# Mutating a minibinder against an Arcanobacterium PTS EIIB domain

The target was a PTS EIIB type-1 domain-containing protein from Arcanobacterium, possibly represented here by a single domain. Its site comprised several strands, their adjoining loops and part of a helix. All structures and binding outcomes described here came from computation, not experiment.

Target sequence: MAQAHEELTASSIITACGGLDNLAKVDGAISRIEISVHNIAALDIVRLRAMALSLVIQHNKIQLILGAQAQPLLQELALIVNTEPDD

Starting 90-residue minibinder: GTIILAILVPNGKRDLDIILNEVRKRYPNAIFFPMPVPGKPGYYVATVIITDETEKDFKKELKKLRKFAKKQGVPMETDYKANEGVIIYN

Modelled complex:
Amino acid sequence: MAQAHEELTASSIITACGGLDNLAKVDGAISRIEISVHNIAALDIVRLRAMALSLVIQHNKIQLILGAQAQPLLQELALIVNTEPDD
Amino acid sequence: GTIILAILVPNGKRDLDIILNEVRKRYPNAIFFPMPVPGKPGYYVATVIITDETEKDFKKELKKLRKFAKKQGVPMETDYKANEGVIIYN
Repeated sequence: MAQAHEELTASSIITACGGLDNLAKVDGAISRIEISVHNIAALDIVRLRAMALSLVIQHNKIQLILGAQAQPLLQELALIVNTEPDD
Repeated sequence: GTIILAILVPNGKRDLDIILNEVRKRYPNAIFFPMPVPGKPGYYVATVIITDETEKDFKKELKKLRKFAKKQGVPMETDYKANEGVIIYN
């Protein structure tokens, strides 16, 4: 069977955060991505921990500590999430 | 609260080590995640998670760190996020 491991992709982050409908906003900085979610209980914490160097949670916001991969993934995630056409 | 500090240096791992050694003196319990930046030779990034610190006091320490970096001739870029009431997973 496949070994337990976690690919770090925009798709896997979205899934681990409870799906696209659970993502309210994505932002970030040099080495981290900040994700605001609608329902904090939908997070797959085990999976998120496997993807990130560290995971920090405050209320409905999570900080994924990703180091050098943060900026390319942020750009991809922000295009998917922050342009959500719910208007 | 908890401070998530990022440090980016362009001139090699030794520069990052100089900066992180200074951070460790002030924050001996901090958690450090240094790594090279793929595709950018000489670029290194570190994330530092500092607990039991206020944003006000951290701003003072960051100013000291920036002065130290300038004195050492180490160019660096930083940002940070201050958080309260957090759960941390390593």

Initially, the binder's fifth strand paired with the target backbone at Leu55 and Ile57, while its other strands covered target Ile30, Leu53, Ile65 and their neighbours. Each step mutated the running best and was compared with it. All mutated residues belong to the binder.

## 1. Gln72→Glu and Met76→Phe

These mutations were expected to enhance affinity, and the variant became the running best. Neither position 72, in the second helix, nor position 76, in a loop, held a steady target contact before or after. The contacts therefore did not explain the gain.

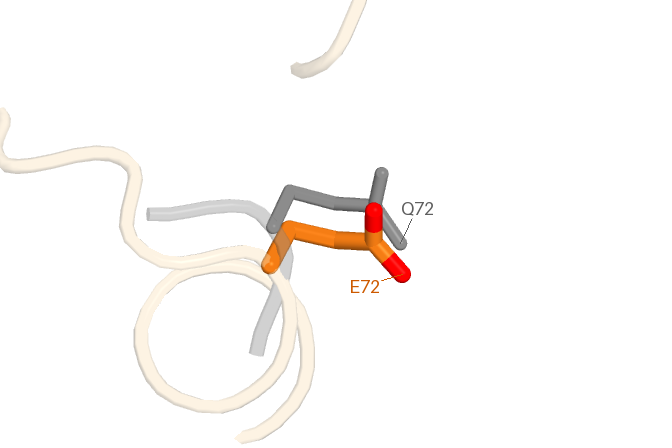
Gln72→Glu, with no target residue near enough to draw; close-ups show old side chains in gray, new ones in orange and target residues in blue. These views use one predicted model apiece and draw its polar contacts as dashes; the text goes by what most predictions agree on, which may be fewer bonds.

## 2. Leu8→Asn and Glu84→Tyr

A large reduction in affinity was expected, and the running best was kept. First-strand Leu8 had rested on target Ile30, and loop residue Glu84 had hydrogen-bonded through its backbone to target Gln58. The variant could not be placed reliably, so its contacts were unknown.

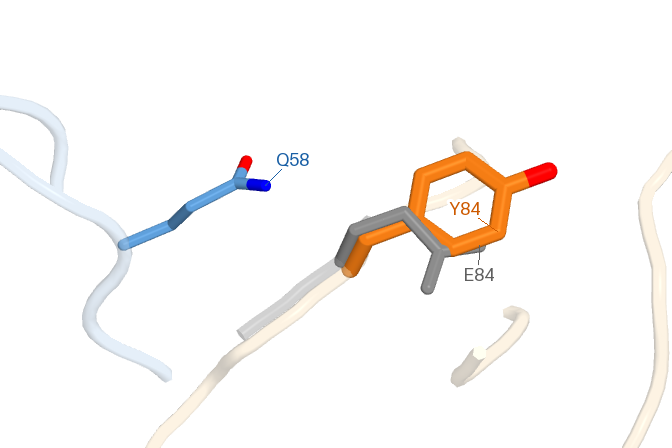
Glu84→Tyr beside target Gln58.

## 3. Asn21→Asp and Glu77→Met

This pair was expected to reduce affinity sharply and was dropped. Position 21, in the first helix, had no lasting target contact in either form, and fourth-strand position 77 only grazed target Ile30 as Glu or Met. Neither accounted for the loss.

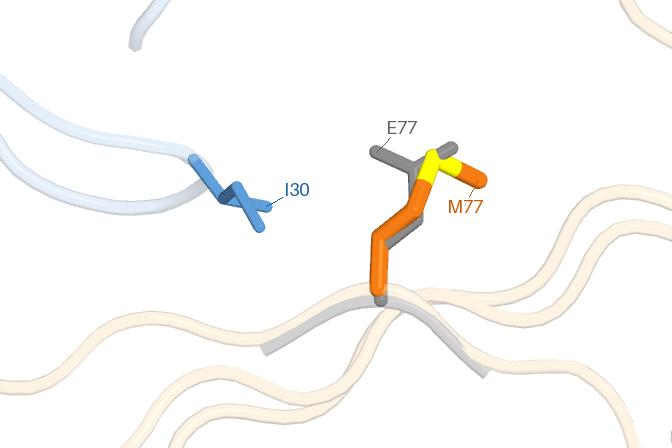
Glu77→Met beside target Ile30.

## 4. Val37→Ile and Ile88→Asn

Expected affinity fell steeply, and neither mutation was kept. Loop position 37 still lay against target Ala68. In the fifth strand, however, Ile88 had packed against target Val56, whereas Asn only brushed target Ser54, Leu55 and Val56. A polar amide was probably a poor replacement at this hydrophobic contact.

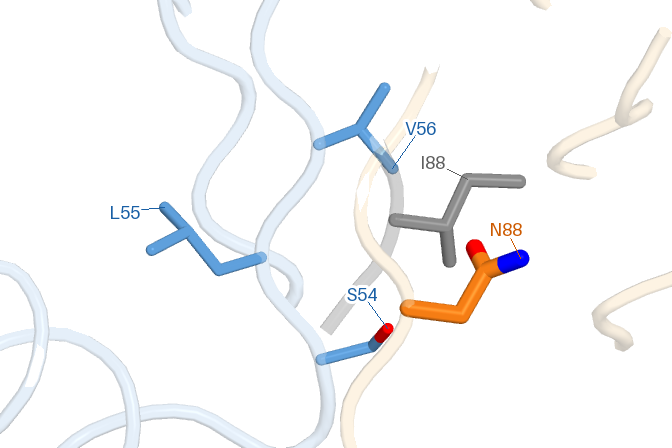
Ile88→Asn with target Ser54, Leu55 and Val56.

## 5. Met35→Leu and Tyr89→Trp

The variant was rejected, with a large expected reduction in affinity. Second-strand Met35 had spanned target Leu53, Gly67 and Ala68; the shorter, branched Leu reached only Leu53. In the fifth strand, Trp89 kept the backbone bonds and packing on target Ile45, Arg49 and Leu55, but lost Ile57. Binder Asn90 also lost its hydrogen bond to target Ser54, while binder Asn83 gained contact with target Gln58. Either mutation could have been responsible.

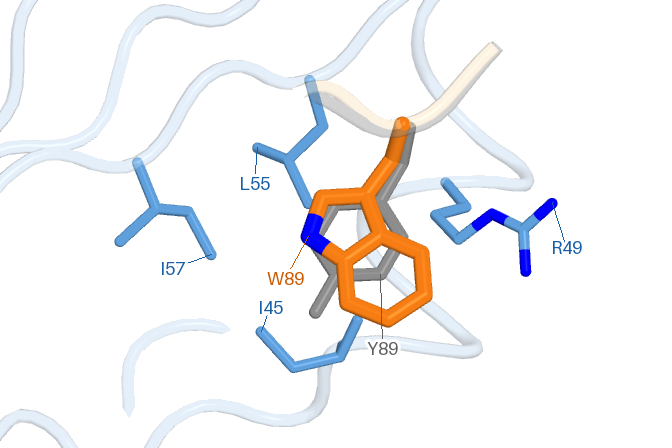
Tyr89→Trp with target Ile45, Arg49, Leu55 and Ile57.

## 6. Val37→Ala and Ile49→Gln

These mutations were expected to reduce affinity greatly and were discarded. Ala37 retained little of Val's contact with target Ala68. Third-strand Gln49 hydrogen-bonded to target Ser54, which Ile had only skimmed, and binder Pro38 and Asn83 gained contacts. However, binder Ile4 left target Val56 and Gln63, and binder Phe33 left Ser54. The lost packing apparently outweighed the additions.

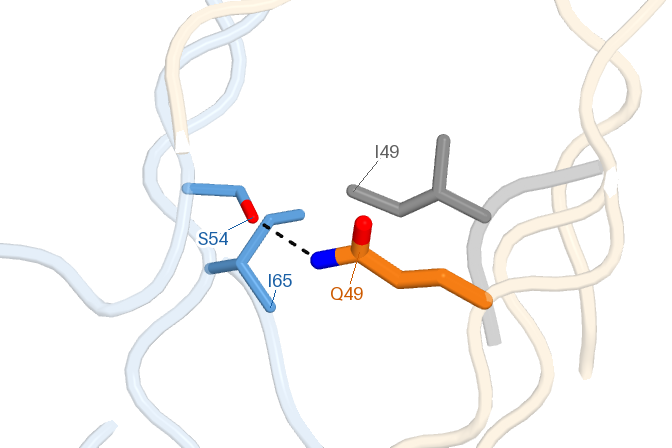
Ile49→Gln with target Ser54 and Ile65.

## 7. Ile87→Val and Tyr89→Phe

A large expected reduction in affinity ruled out this fifth-strand pair. Both positions preserved their backbone pairing, and Phe89 still met target Ile45, Arg49 and Leu55. Only its packing against target Ile57 disappeared, which may have contributed but seemed a small change for so large a loss.

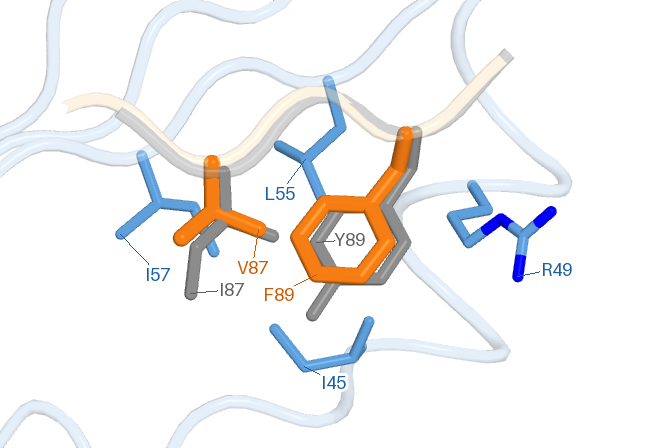
Ile87→Val and Tyr89→Phe with target Ile45, Arg49, Leu55 and Ile57.

## 8. Glu77→Met and Asn83→Leu

This fourth-strand pair was expected to enhance affinity and was carried forward as the running best. Position 77 again only grazed target Ile30. Asn83 had lightly touched target Gln58 and Gln63, whereas Leu packed against Gln63, plausibly using that side chain's nonpolar stem. Binder Lys81 also no longer sat near the like charge of target Lys61, although binder Asn90 lost a backbone hydrogen bond to target Arg49. Leu83 offered the clearer explanation but was not tested alone.

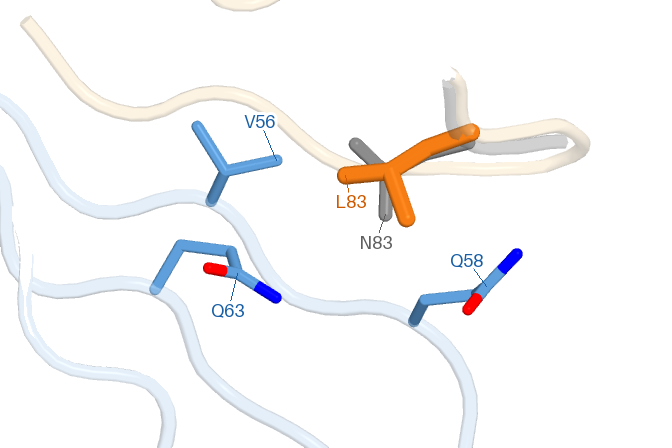
Asn83→Leu with target Val56, Gln58 and Gln63.

## 9. Phe32→Trp and Gly85→Asn

Expected affinity was essentially unchanged, and the running best stood. Second-strand position 32 made no steady target contact with either ring, and loop position 85 stayed in marginal contact with target Ile57 and Gln58. Both apparently had room for larger side chains.

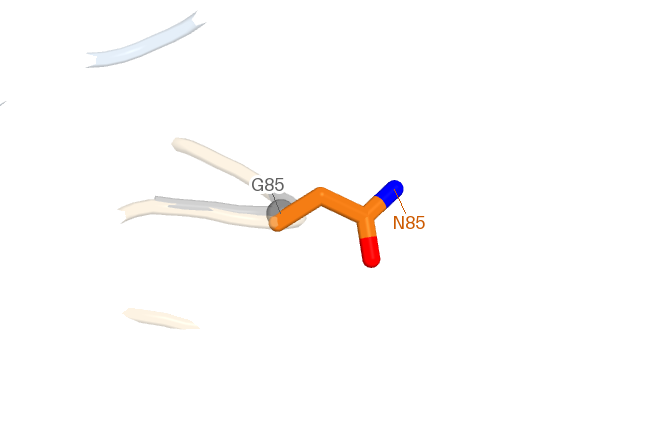
Gly85→Asn, with no target residue near enough to draw.

## 10. Ala6→Val and Ile87→Lys

The pair was expected to reduce affinity severely and was set aside. First-strand Ala6 had sat against target Ile30, and Ile87 had paired with the backbone of target Ile57. No trustworthy binding arrangement emerged, so crowding at position 6 and added charge at position 87 remained only possible causes.

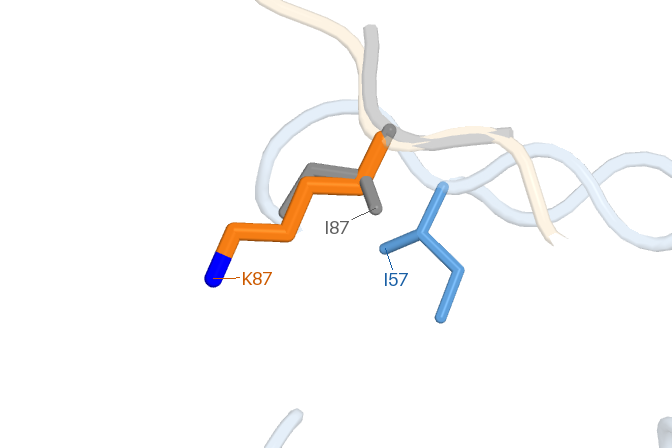
Ile87→Lys beside target Ile57.

## 11. Ile87→Tyr and Tyr89→Phe

No appreciable change in affinity was expected, so the running best remained. Backbone pairing held, Phe89 kept all of Tyr's contacts, including target Ile57, and binder Asn90 regained its bond to target Arg49. The Tyr89 hydroxyl thus seemed dispensable here. The contrast with step 7 suggested that the neighbour at position 87 mattered, although the parent designs also differed.

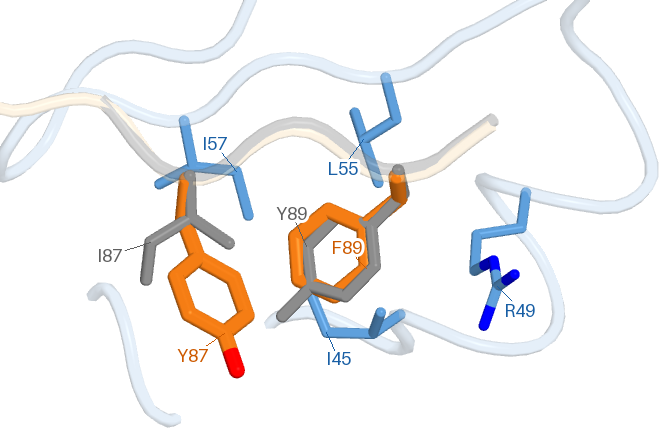
Ile87→Tyr and Tyr89→Phe with target Ile45, Arg49, Leu55 and Ile57.

## 12. Ile4→Met and Leu8→Phe

These first-strand mutations were expected to reduce affinity drastically and were not retained. Ile4 had nestled against target Val56, Gln63 and Ile65, while Leu8 by now only brushed target Ile30. Both replacements were hydrophobic, hinting that shape mattered, but the variant's placement was too uncertain to show how.

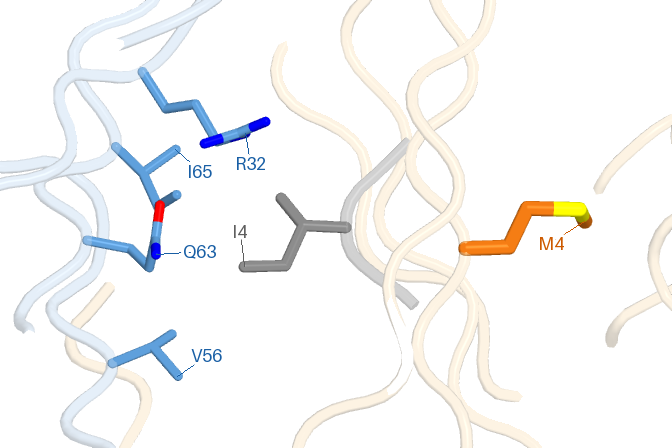
Ile4→Met, laid onto the earlier design's pose, with target Arg32, Val56, Gln63 and Ile65.

## 13. Ala6→Glu and Thr47→Val

Expected affinity dropped sharply, and the variant was discarded. Glu6 extended Ala's contact with target Ile30, adding hydrogen bonds to target Ile30 and Ser31 and a salt bridge to target Arg32. Third-strand Val47 still packed against target Ile65 but lacked the hydroxyl that had bonded to Ser31. Binder Met35, Val37 and Val45 all lost target Ala68, though binder Pro38 reached it. The new polar contacts apparently could not repay these losses.

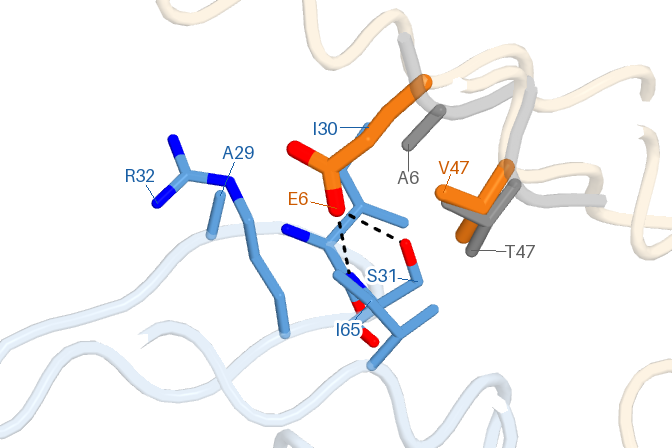
Ala6→Glu and Thr47→Val with target Ala29, Ile30, Ser31, Arg32 and Ile65.

## 14. Tyr80→Arg and Lys81→Gln

This fourth-strand pair was rejected, with a large expected reduction in affinity. Arg80 lost Tyr's faint contact with target Arg32. Lys81 had lain along Arg32 and formed a salt bridge with target Glu34; neutral Gln instead hydrogen-bonded to target Glu34 and Gln63. Packing also shifted, with binder Ile4 leaving target Ile65 and binder Met35 leaving target Leu53. Losing the charge pair probably contributed.

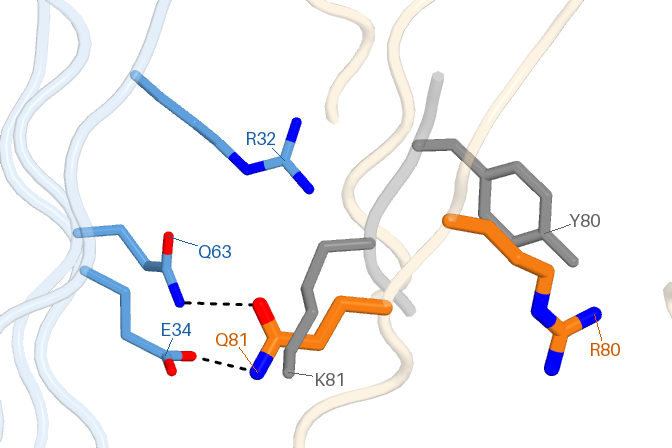
Tyr80→Arg and Lys81→Gln with target Arg32, Glu34 and Gln63.

## 15. Asp79→Tyr and Glu84→Ile

The mutations were expected to reduce affinity greatly and were dropped. Ile84 preserved the backbone bond to target Gln58. Fourth-strand Asp79 had packed against target Ile30 and hydrogen-bonded to its backbone, but Tyr merely skimmed target Arg32. Binder Ala6 also lost Ile30, and binder Met35 shifted from target Leu53 to Ile30 and Ser31, suggesting that the bulky ring disturbed the fit.

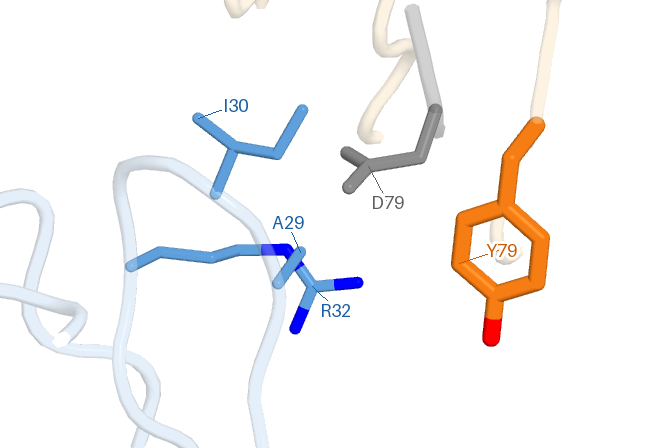
Asp79→Tyr with target Ala29, Ile30 and Arg32.

## 16. Tyr80→Phe and Ile88→Pro

A steep reduction in affinity was expected, leaving the running best in place. Position 80 still grazed target Arg32, and Pro88 still packed against target Val56, but binder Ile87 lost its backbone bond to target Ile57. Proline lacks an amide hydrogen and restricts the backbone, so it probably distorted the paired strand.

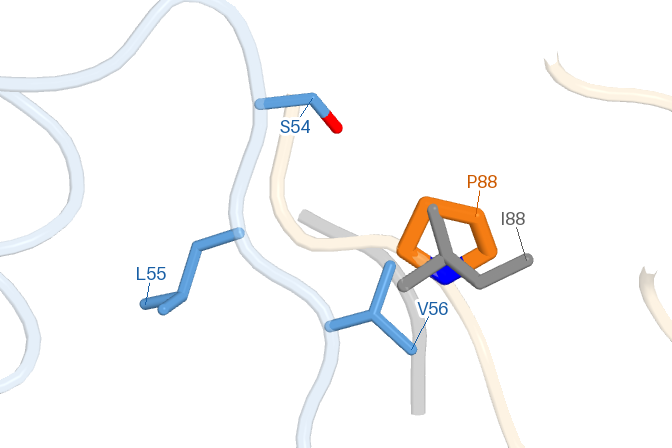
Ile88→Pro with target Ser54, Leu55 and Val56.

## 17. Val45→Tyr and Thr47→Phe

These third-strand mutations were expected to reduce affinity heavily and were abandoned. Val45 had fitted against target Gly67 and Ala68, whereas Tyr contacted target Ile30 and Ser31. Phe47 kept target Ile65 but lost the Ser31 hydrogen bond. Binder Ile4, Ala6 and Met35 also lost packing, as though the rings had wedged the surfaces apart.

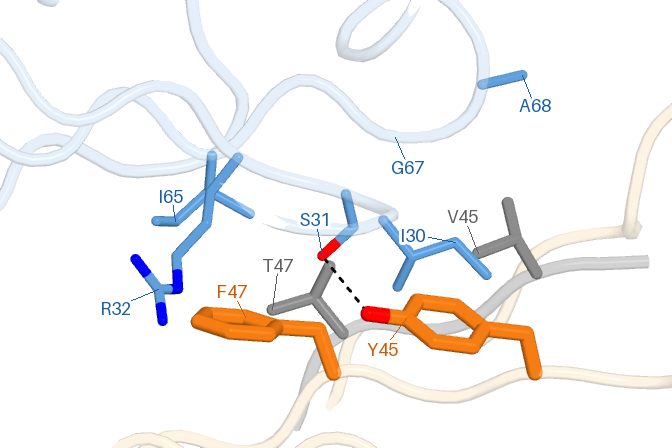
Val45→Tyr and Thr47→Phe with target Ile30, Ser31, Arg32, Ile65, Gly67 and Ala68.

## 18. Ile4→Val and Tyr80→Gln

Expected affinity fell far below that of the running best, which was retained. Ile4 had contacted target Val56, Gln63 and Ile65, and Tyr80 had only brushed target Arg32. The shorter Val may have underfilled its space, but without a dependable model of the complex the cause stayed unresolved.

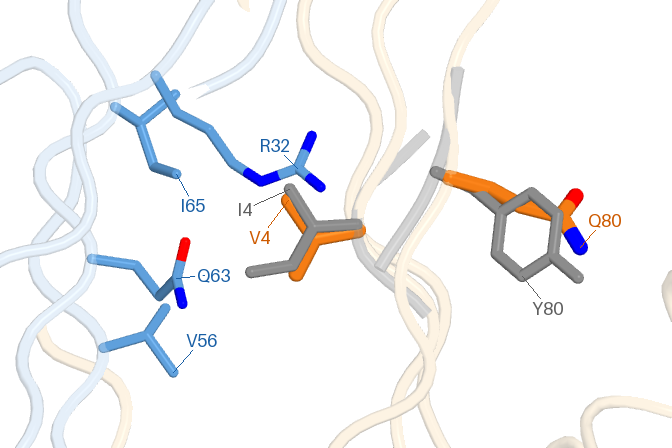
Ile4→Val and Tyr80→Gln with target Arg32, Val56, Gln63 and Ile65.

## 19. Val37→Tyr and Glu84→Val

This pair was expected to leave affinity about the same and was not adopted. Tyr37 packed against target Ala68 as Val had, so this loop apparently had room for a ring. Val84 kept the bond to target Gln58, consistent with a backbone interaction that needed no acidic side chain.

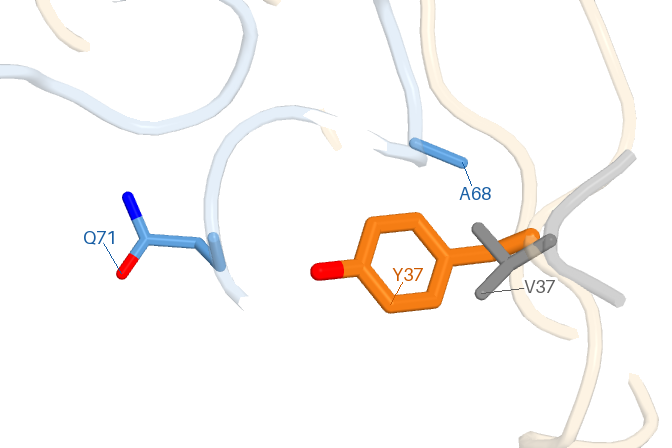
Val37→Tyr with target Ala68 and Gln71.

## Final design and target preferences

The overall best was the step 8 design, carrying Gln72→Glu, Met76→Phe, Glu77→Met and Asn83→Leu. Its interface was modelled with confidence, and it was expected to enhance affinity greatly over the start.

Final sequence: GTIILAILVPNGKRDLDIILNEVRKRYPNAIFFPMPVPGKPGYYVATVIITDETEKDFKKELKKLRKFAKKEGVPFMTDYKALEGVIIYN

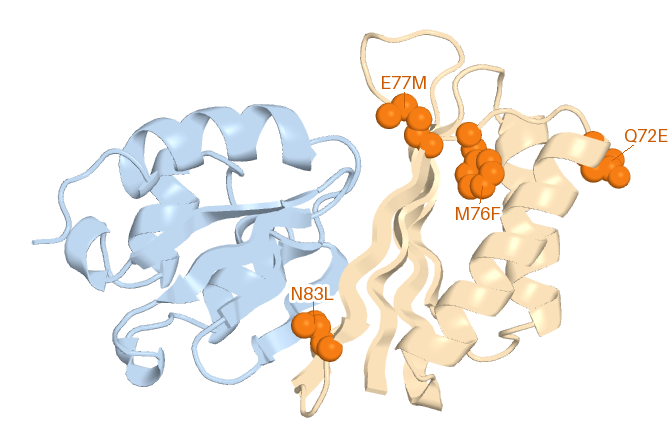
The final complex, with the target in pale blue, the binder in pale orange and side chains that differ from the start as orange spheres.

Because mutations came in pairs, preferences at single positions remained inferences. The predictions favored an intact fifth strand, with binder positions 87 and 89 pairing to target Ile57 and Leu55. On that strand, they favored hydrophobic Ile88 over target Val56 and a Tyr or Phe ring at 89 against target Ile45, Arg49, Leu55 and Ile57.

Across the sheet, they favored closely fitted nonpolar binder residues: Ile4 against target Val56 and Ile65, small Ala6 against Ile30, Phe33 against Leu53, long Met35 from Leu53 to Ala68, compact Val45 against Gly67 and Ala68, and Leu83 against Gln63. The favored polar contacts joined binder Thr47 to target Ser31, Asp79 to the Ile30 backbone, and Lys81 to Glu34.

Binder positions 32, 37, 84 and 85 each accepted some substitution. The predictions argued against rings at 45, 47 and 79, Pro or Asn at 88, and new polar bonds gained at the expense of existing packing.